# Fitting a nanobody to a plasmid stabilization protein

The site considered here, on a plasmid stabilization protein from Bacteroidota, mixes oily side chains with charged and polar ones. A binder that covers it displaces water from both kinds. Nonpolar groups benefit from that burial, whereas polar groups need new partners to make up for the water they lose.

The target sequence: MAQNTIIWTQTASKQLREVLSFWNKRTHSNRFSNKLLDKIDQRLTLVASFPLEHPQTSLPEVRVAAMNHYSLFYKVKEGRIIIIAFWDNRQDPKKLLDILK

The starting binder, a nanobody of 117 residues: QVQLQESGGGLVEAGGSLRLSCLGSGLVSLVKLYGWFRQAPGKEREFVASIFTSNDNTNYADSVKGRFTISRDNAKNTVYLQMSSLKPEDTAVYYCAGALYSGGQVWGQGTQVTVSS

All structures and outcomes below are computed predictions, untested by experiment. Residues are numbered sequentially along each chain, with no antibody numbering scheme.

At the start, the nanobody's second binding loop, CDR2, lies against a target helix bearing Q42, R43, T45 and L46. Just past that helix, target F50 is surrounded by binder L33 from CDR1, A97, A99 and Q105 from CDR3, and F37 and W107 from the framework. Each candidate is made from the running best and compared with it.

## CDR2 on the helix and CDR3 at target F50

Binding after S50->F/N59->E/A99->S is predicted to be about the same. Binder E59 trades a hydrogen bond to target R43 for a salt bridge and also bonds to target Q42, while binder S99 gains a hydrogen bond to target S49. The new phenylalanine rests on target L46, as the serine did, but binder L33 loses its contact there. Gains and losses may cancel, and the starting design remains the running best.

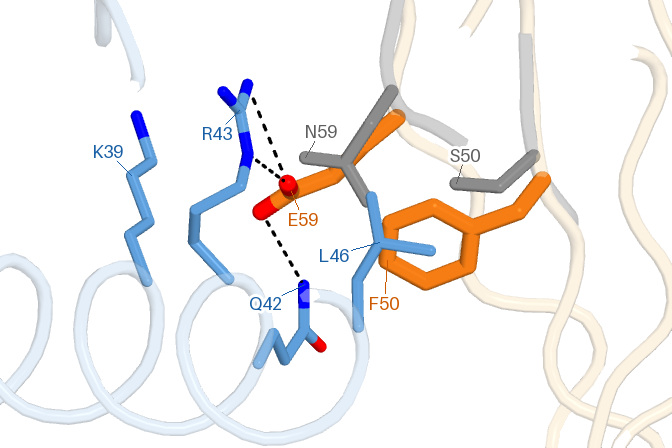
Binder N59->E and S50->F near target K39, Q42, R43 and L46, with old side chains gray, new ones orange and target residues blue. Dashes in these pictures mark polar contacts in a single prediction; the text counts only contacts that most of the models share.

The predicted effect of Q105->W on binding is severely detrimental. Binder Q105 lies against target F50 and hydrogen-bonds to the backbone of target S49. With tryptophan, the nanobody can no longer be placed reliably on the target. The rigid double ring may be too bulky for this spot.

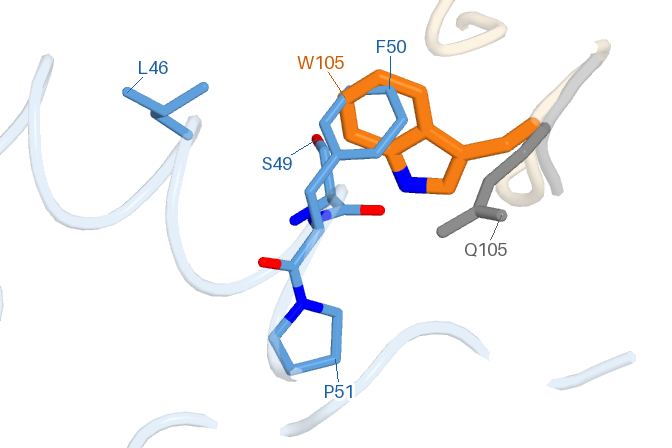
Binder Q105->W, laid onto the earlier design's pose, with target L46, S49, F50 and P51.

With N59->P, the binder is predicted to outperform the running best, and the replacement is kept. Asparagine packed against target R43 and hydrogen-bonded to it, whereas proline only grazes target R43 and L46. The contacts do not explain this gain.

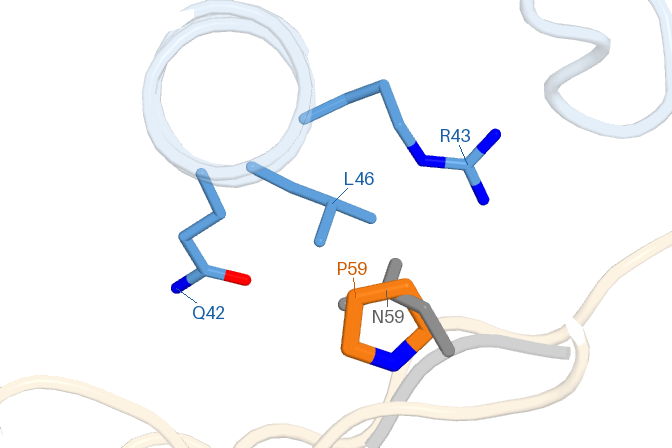
Binder N59->P beside target Q42, R43 and L46.

After F52->S/N57->R/G98->L, the modelled affinity for the target is higher, and all three replacements carry forward. Binder position 52 gives up its packing against target Q42 and T45. Position 57 exchanges a hydrogen bond to target Q42 for salt bridges to target D38 and D41, and position 98 only brushes target F50 before and after. A long, positive arginine suits those acidic residues, but this combined change cannot assign the credit.

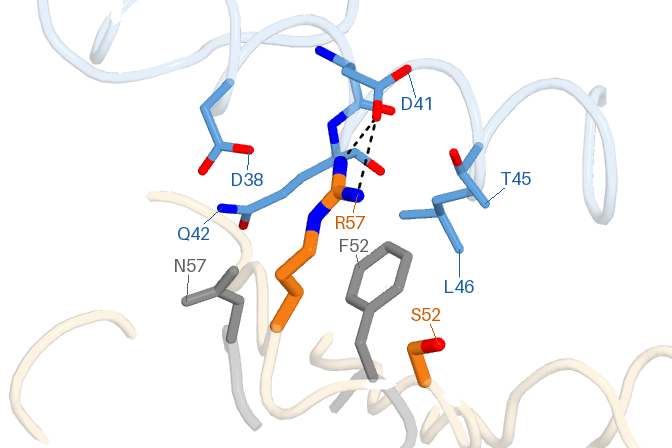
Binder N57->R and F52->S with target D38, D41, Q42, T45 and L46.

## The rim around target S49 and Q3

For this binder, S50->G/A99->V/Y101->H is expected to hinder binding greatly. Beforehand, binder A99 sits against target F50, while binder S50 and Y101 make glancing contact with target L46 and Q3, respectively. Afterwards, no dependable binding arrangement emerges. Branched valine might crowd the target ring, or glycine might loosen CDR2, but the causes cannot be separated.

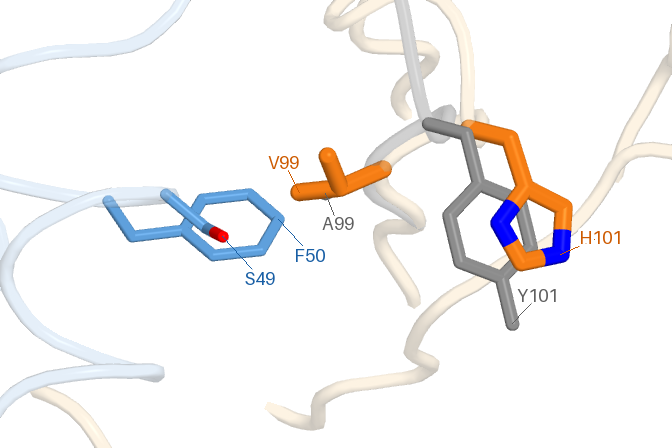
Binder A99->V and Y101->H, superimposed on the earlier design's pose, with target S49 and F50.

Binding after K32->N is predicted to be much weaker. Binder K32 only skims target Q3, T45 and S49, yet with asparagine the placement of the whole nanobody becomes uncertain. Such light contacts do not account for the loss, a reminder that a residue can look dispensable and still matter.

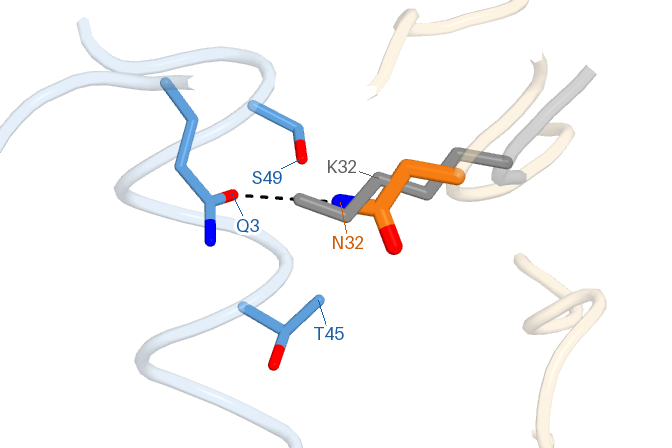
Binder K32->N near target Q3, T45 and S49.

## The helix face around target Q42

The computed effect of S52->F on binding is favorable, and this candidate becomes the running best. Serine had no lasting contact with the target, while the restored ring covers target Q42 and T45. The gain comes even though binder R57 loses its salt bridge to target D38 in this model. The earlier F52->S was therefore probably a cost hidden by its companion replacements.

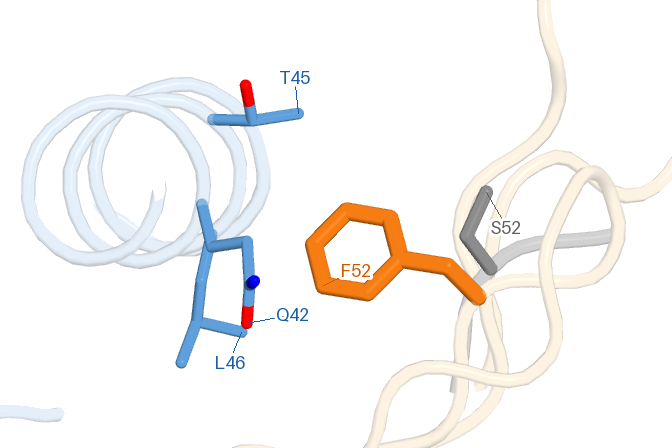
Binder S52->F with target Q42, T45 and L46.

With R57->L, the binder is predicted to underperform the running best. Both side chains lie against target Q42, so that contact does not distinguish them. Leucine does remove a positive charge near target D38 and D41, which suggests that arginine's attraction to them counts even without a persistent salt bridge.

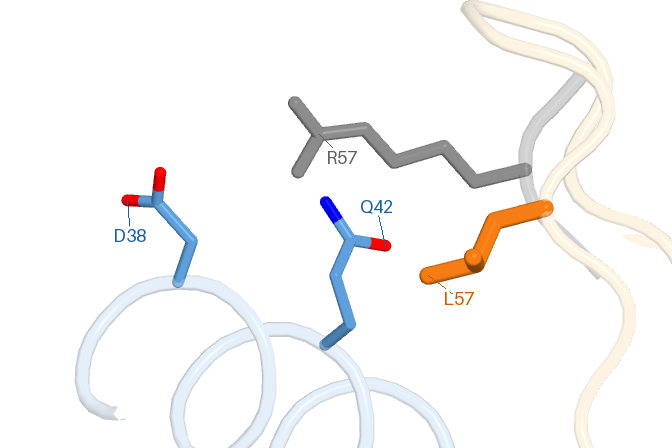
Binder R57->L beside target D38 and Q42.

After P59->F, the predicted affinity is higher, giving a new running best. Proline scarcely reached target Q42 and R43, but phenylalanine spreads across target K39, Q42, R43, L46 and M67. Lysine, glutamine and arginine have hydrocarbon stems beneath their polar tips, so together with leucine and methionine they can offer a ring a nonpolar bed.

Nearby, binder S50 and F52 gain packing against target L46, and binder S54 hydrogen-bonds to target Q42. These gains apparently outweigh the loss of hydrogen bonds from binder K32 to target S49 and from the binder Y60 backbone to target R43, along with binder E44's packing against target Q56.

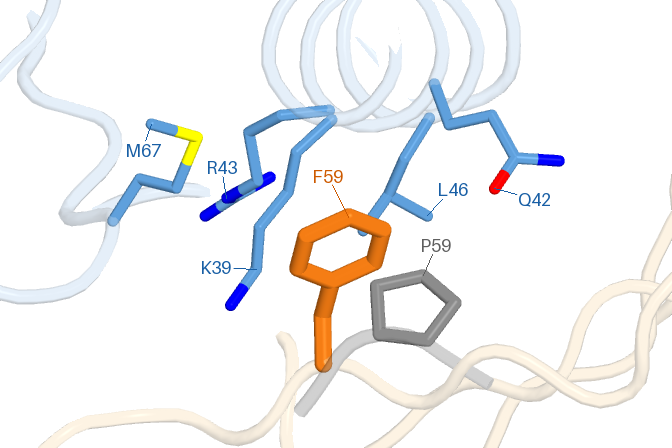
Binder P59->F among target K39, Q42, R43, L46 and M67.

For this binder, F59->Y is predicted to hinder binding. The added hydroxyl bonds to the backbone of target K39, but the ring no longer packs against target K39 or M67. Hydrogen bonds from binder S54 to target Q42 and from binder S102 to target Q3 also disappear. Satisfying the hydroxyl may draw the ring out of its better position.

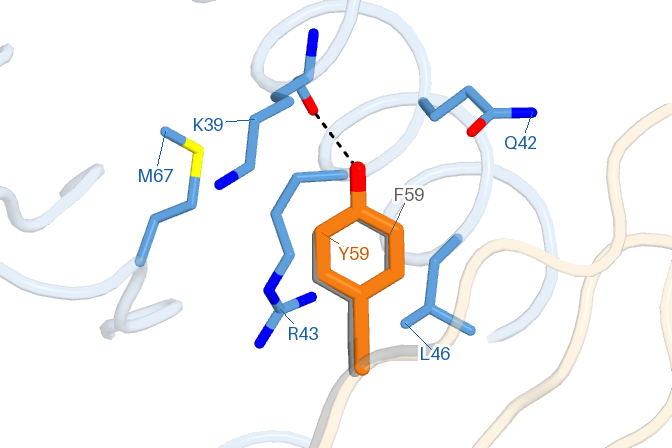
Binder F59->Y among target K39, Q42, R43, L46 and M67.

## The nonpolar patch at target L46 and F50

Binding after L33->D is computed to be far weaker. Binder L33 touches both target L46 and F50, and with aspartate no trustworthy model of the complex results. The likely reason is that a carboxylate here must shed its water and finds only nonpolar neighbors in return.

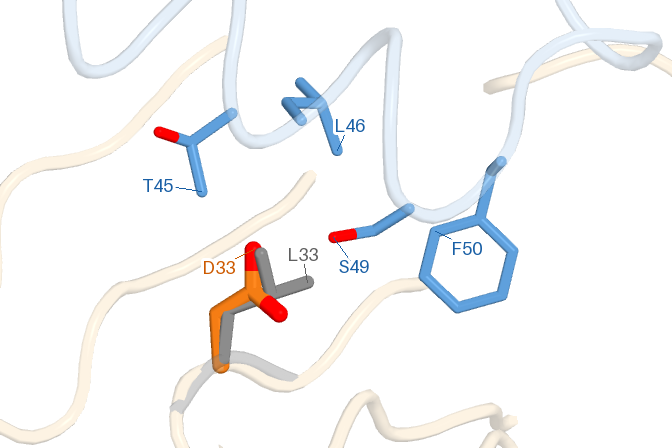
Binder L33->D, laid onto the earlier design's pose, with target T45, L46, S49 and F50.

The predicted effect of Q105->I is roughly neutral, so glutamine stays. Isoleucine cannot hydrogen-bond to the backbone of target S49, but it packs against that residue and target F50. Elsewhere, binder L33 and A99 lose their packing against target F50, binder S102 loses its bond to target Q3, and binder K65 gains one to target N68. The glutamine's hydrogen bond thus appears replaceable.

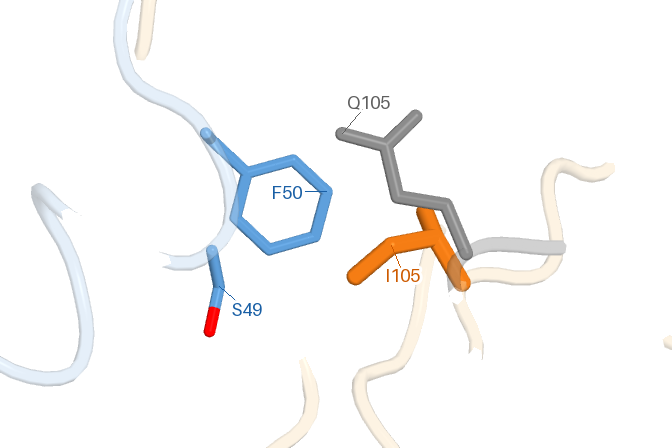
Binder Q105->I beside target S49 and F50.

With L33->A/F59->L/L98->F, the binder is predicted to fall far below the running best, and its position on the target is unresolved. Alanine shortens the side chain that spanned target L46 and F50, leucine removes the ring lying along the helix, and phenylalanine adds bulk where binder L98 hardly met target F50. Lost packing is a plausible cause, though no single replacement can be blamed.

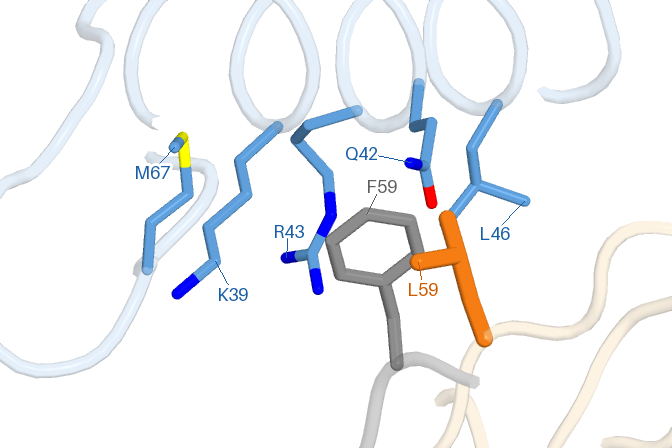
Binder F59->L with target K39, Q42, R43, L46 and M67.

## Binder positions 52 and 59 in CDR2

After F52->G, the expected affinity is much lower. The ring covered target Q42, T45 and L46, whereas glycine keeps no consistent contact, and binder S54 loses its hydrogen bond to target Q42. As with serine, a small residue seems to leave this stretch of helix uncovered.

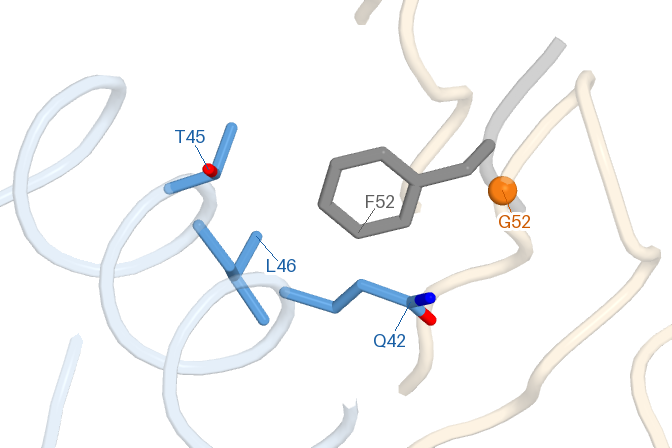
Binder F52->G with target Q42, T45 and L46.

For this binder, F59->N is predicted to hinder binding severely. The original asparagine returns but only brushes target Q42 and R43, and binder L33, S50 and F52 all lose their packing against target L46. Regained contacts from binder K32 to target S49 and binder E44 to target Q56 do not compensate. The ring at 59 appears to help seat its neighbors as well as itself.

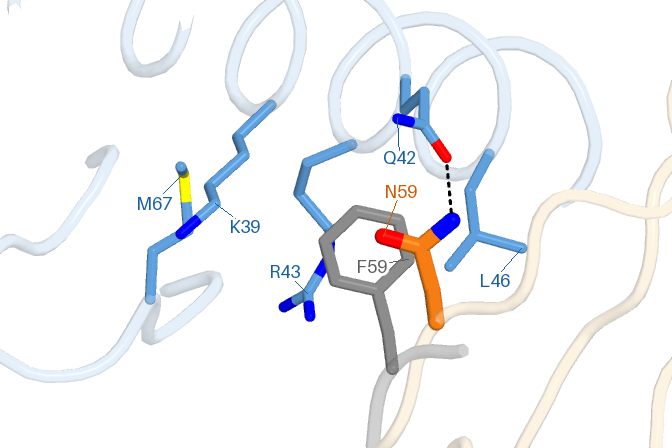
Binder F59->N among target K39, Q42, R43, L46 and M67.

Binding after F52->L is predicted to be far weaker. Leucine keeps only a faint contact with target T45. Binder S54 and N55 lose their hydrogen bonds to target Q42, and binder R57 leaves target K39, although bonds form from binder K32 to target S49 and from the binder Y101 backbone to target Q3. Hydrophobicity alone seems insufficient here, and the reach and flat face of phenylalanine probably matter.

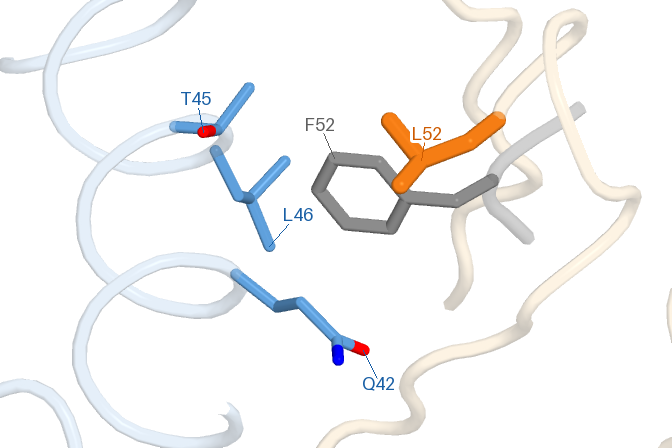
Binder F52->L with target Q42, T45 and L46.

## CDR3 and CDR1 near target F50 and the N-terminus

The modelled effect of L98->G/S102->G/Q105->R on binding is strongly detrimental. Arginine preserves glutamine's contacts with target S49 and F50, and binder position 98 remains marginal to the interface. Position 102 loses its backbone hydrogen bond to target Q3 and just grazes target M1. Binder F52 also leaves target L46, while binder K65 bonds to target N68. The new glycines may make CDR3 too flexible, but their effect is not isolated.

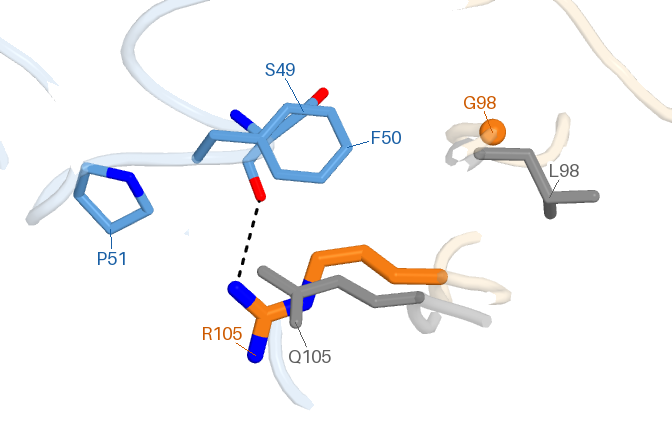
Binder Q105->R and L98->G near target S49, F50 and P51.

With S102->P, the binder is expected to underperform the running best. The backbone hydrogen bond to target Q3 gives way to slight contact with target M1 and Q3, and a bond from binder K65 to target N68 does not make up the difference. Proline lacks a backbone NH and restricts the loop's shape, either of which could explain the lost bond.

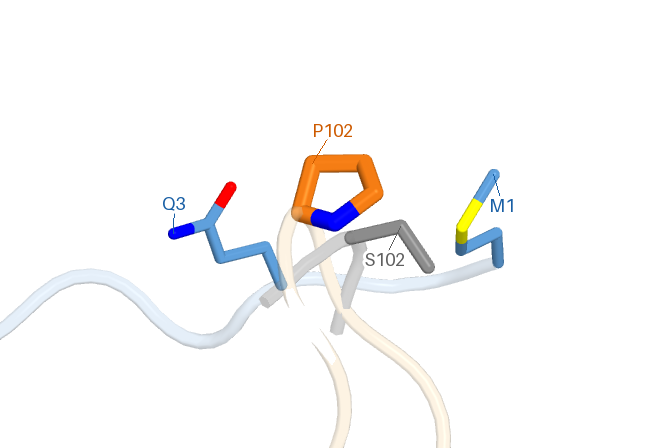
Binder S102->P beside target M1 and Q3.

After L33->F, the predicted affinity is about the same, and leucine stays. The ring keeps target L46 and F50 and extends to target T45 and S49, while binder R45 adds packing against target E53. However, binder F52, R57 and A99 lose their packing against target L46, Q42 and F50, respectively. The larger side chain seems to gain surface at its neighbors' expense.

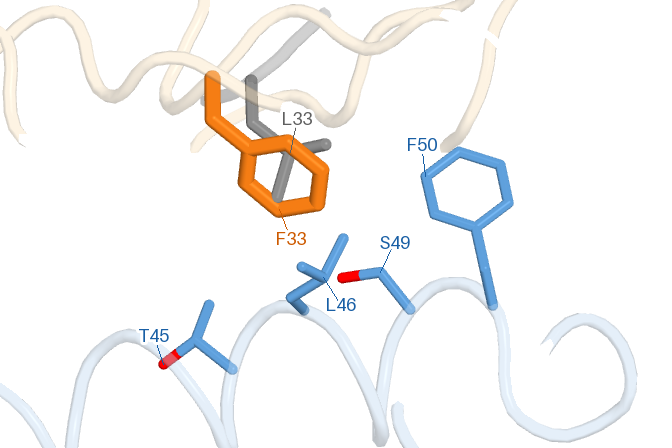
Binder L33->F with target T45, L46, S49 and F50.

## The whole interface

The overall best design is the candidate produced by P59->F. It differs from the start by N57->R/N59->F/G98->L and is predicted to bind far better, although the contribution of binder L98 is never tested alone.

Its sequence: QVQLQESGGGLVEAGGSLRLSCLGSGLVSLVKLYGWFRQAPGKEREFVASIFTSNDRTFYADSVKGRFTISRDNAKNTVYLQMSSLKPEDTAVYYCALALYSGGQVWGQGTQVTVSS

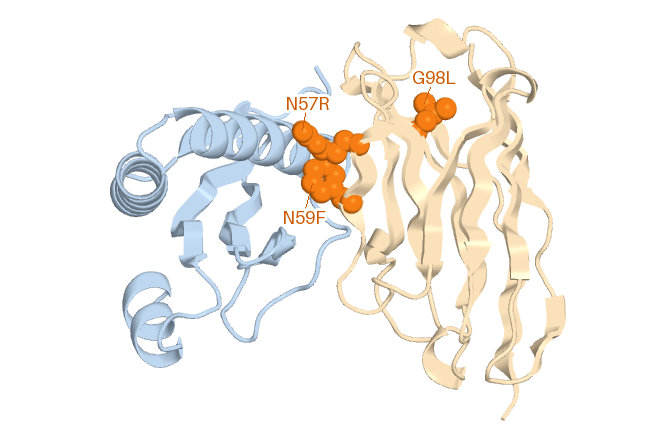
The whole final complex, with the target pale blue, the binder pale orange and the side chains that differ from the start as orange spheres.

Along the target helix, the predictions favor phenylalanine at binder positions 52 and 59, covering the surface around target Q42 and L46. They prefer arginine to leucine at binder 57, where the final model again shows a salt bridge to target D38. Around target F50, they favor a sizeable nonpolar residue at binder 33, either leucine or phenylalanine, and accept glutamine or isoleucine at 105. At the rim, they favor keeping binder K32 and S102.

The framework also carries part of the modelled interface, though no candidate tests it. Binder F37 and W107 meet target F50, binder F47 pairs its backbone with that of target E53, and binder E44 and R45 form salt bridges with target R63 and E53, respectively.

In the binder, the predictions argue against aspartate at 33, tryptophan at 105, proline at 102, asparagine at 32, and the removal of either CDR2 phenylalanine. Even adding a hydroxyl to the ring at 59 is disfavored, which suggests that on this helix well-seated packing is worth more than a new hydrogen bond that disturbs it.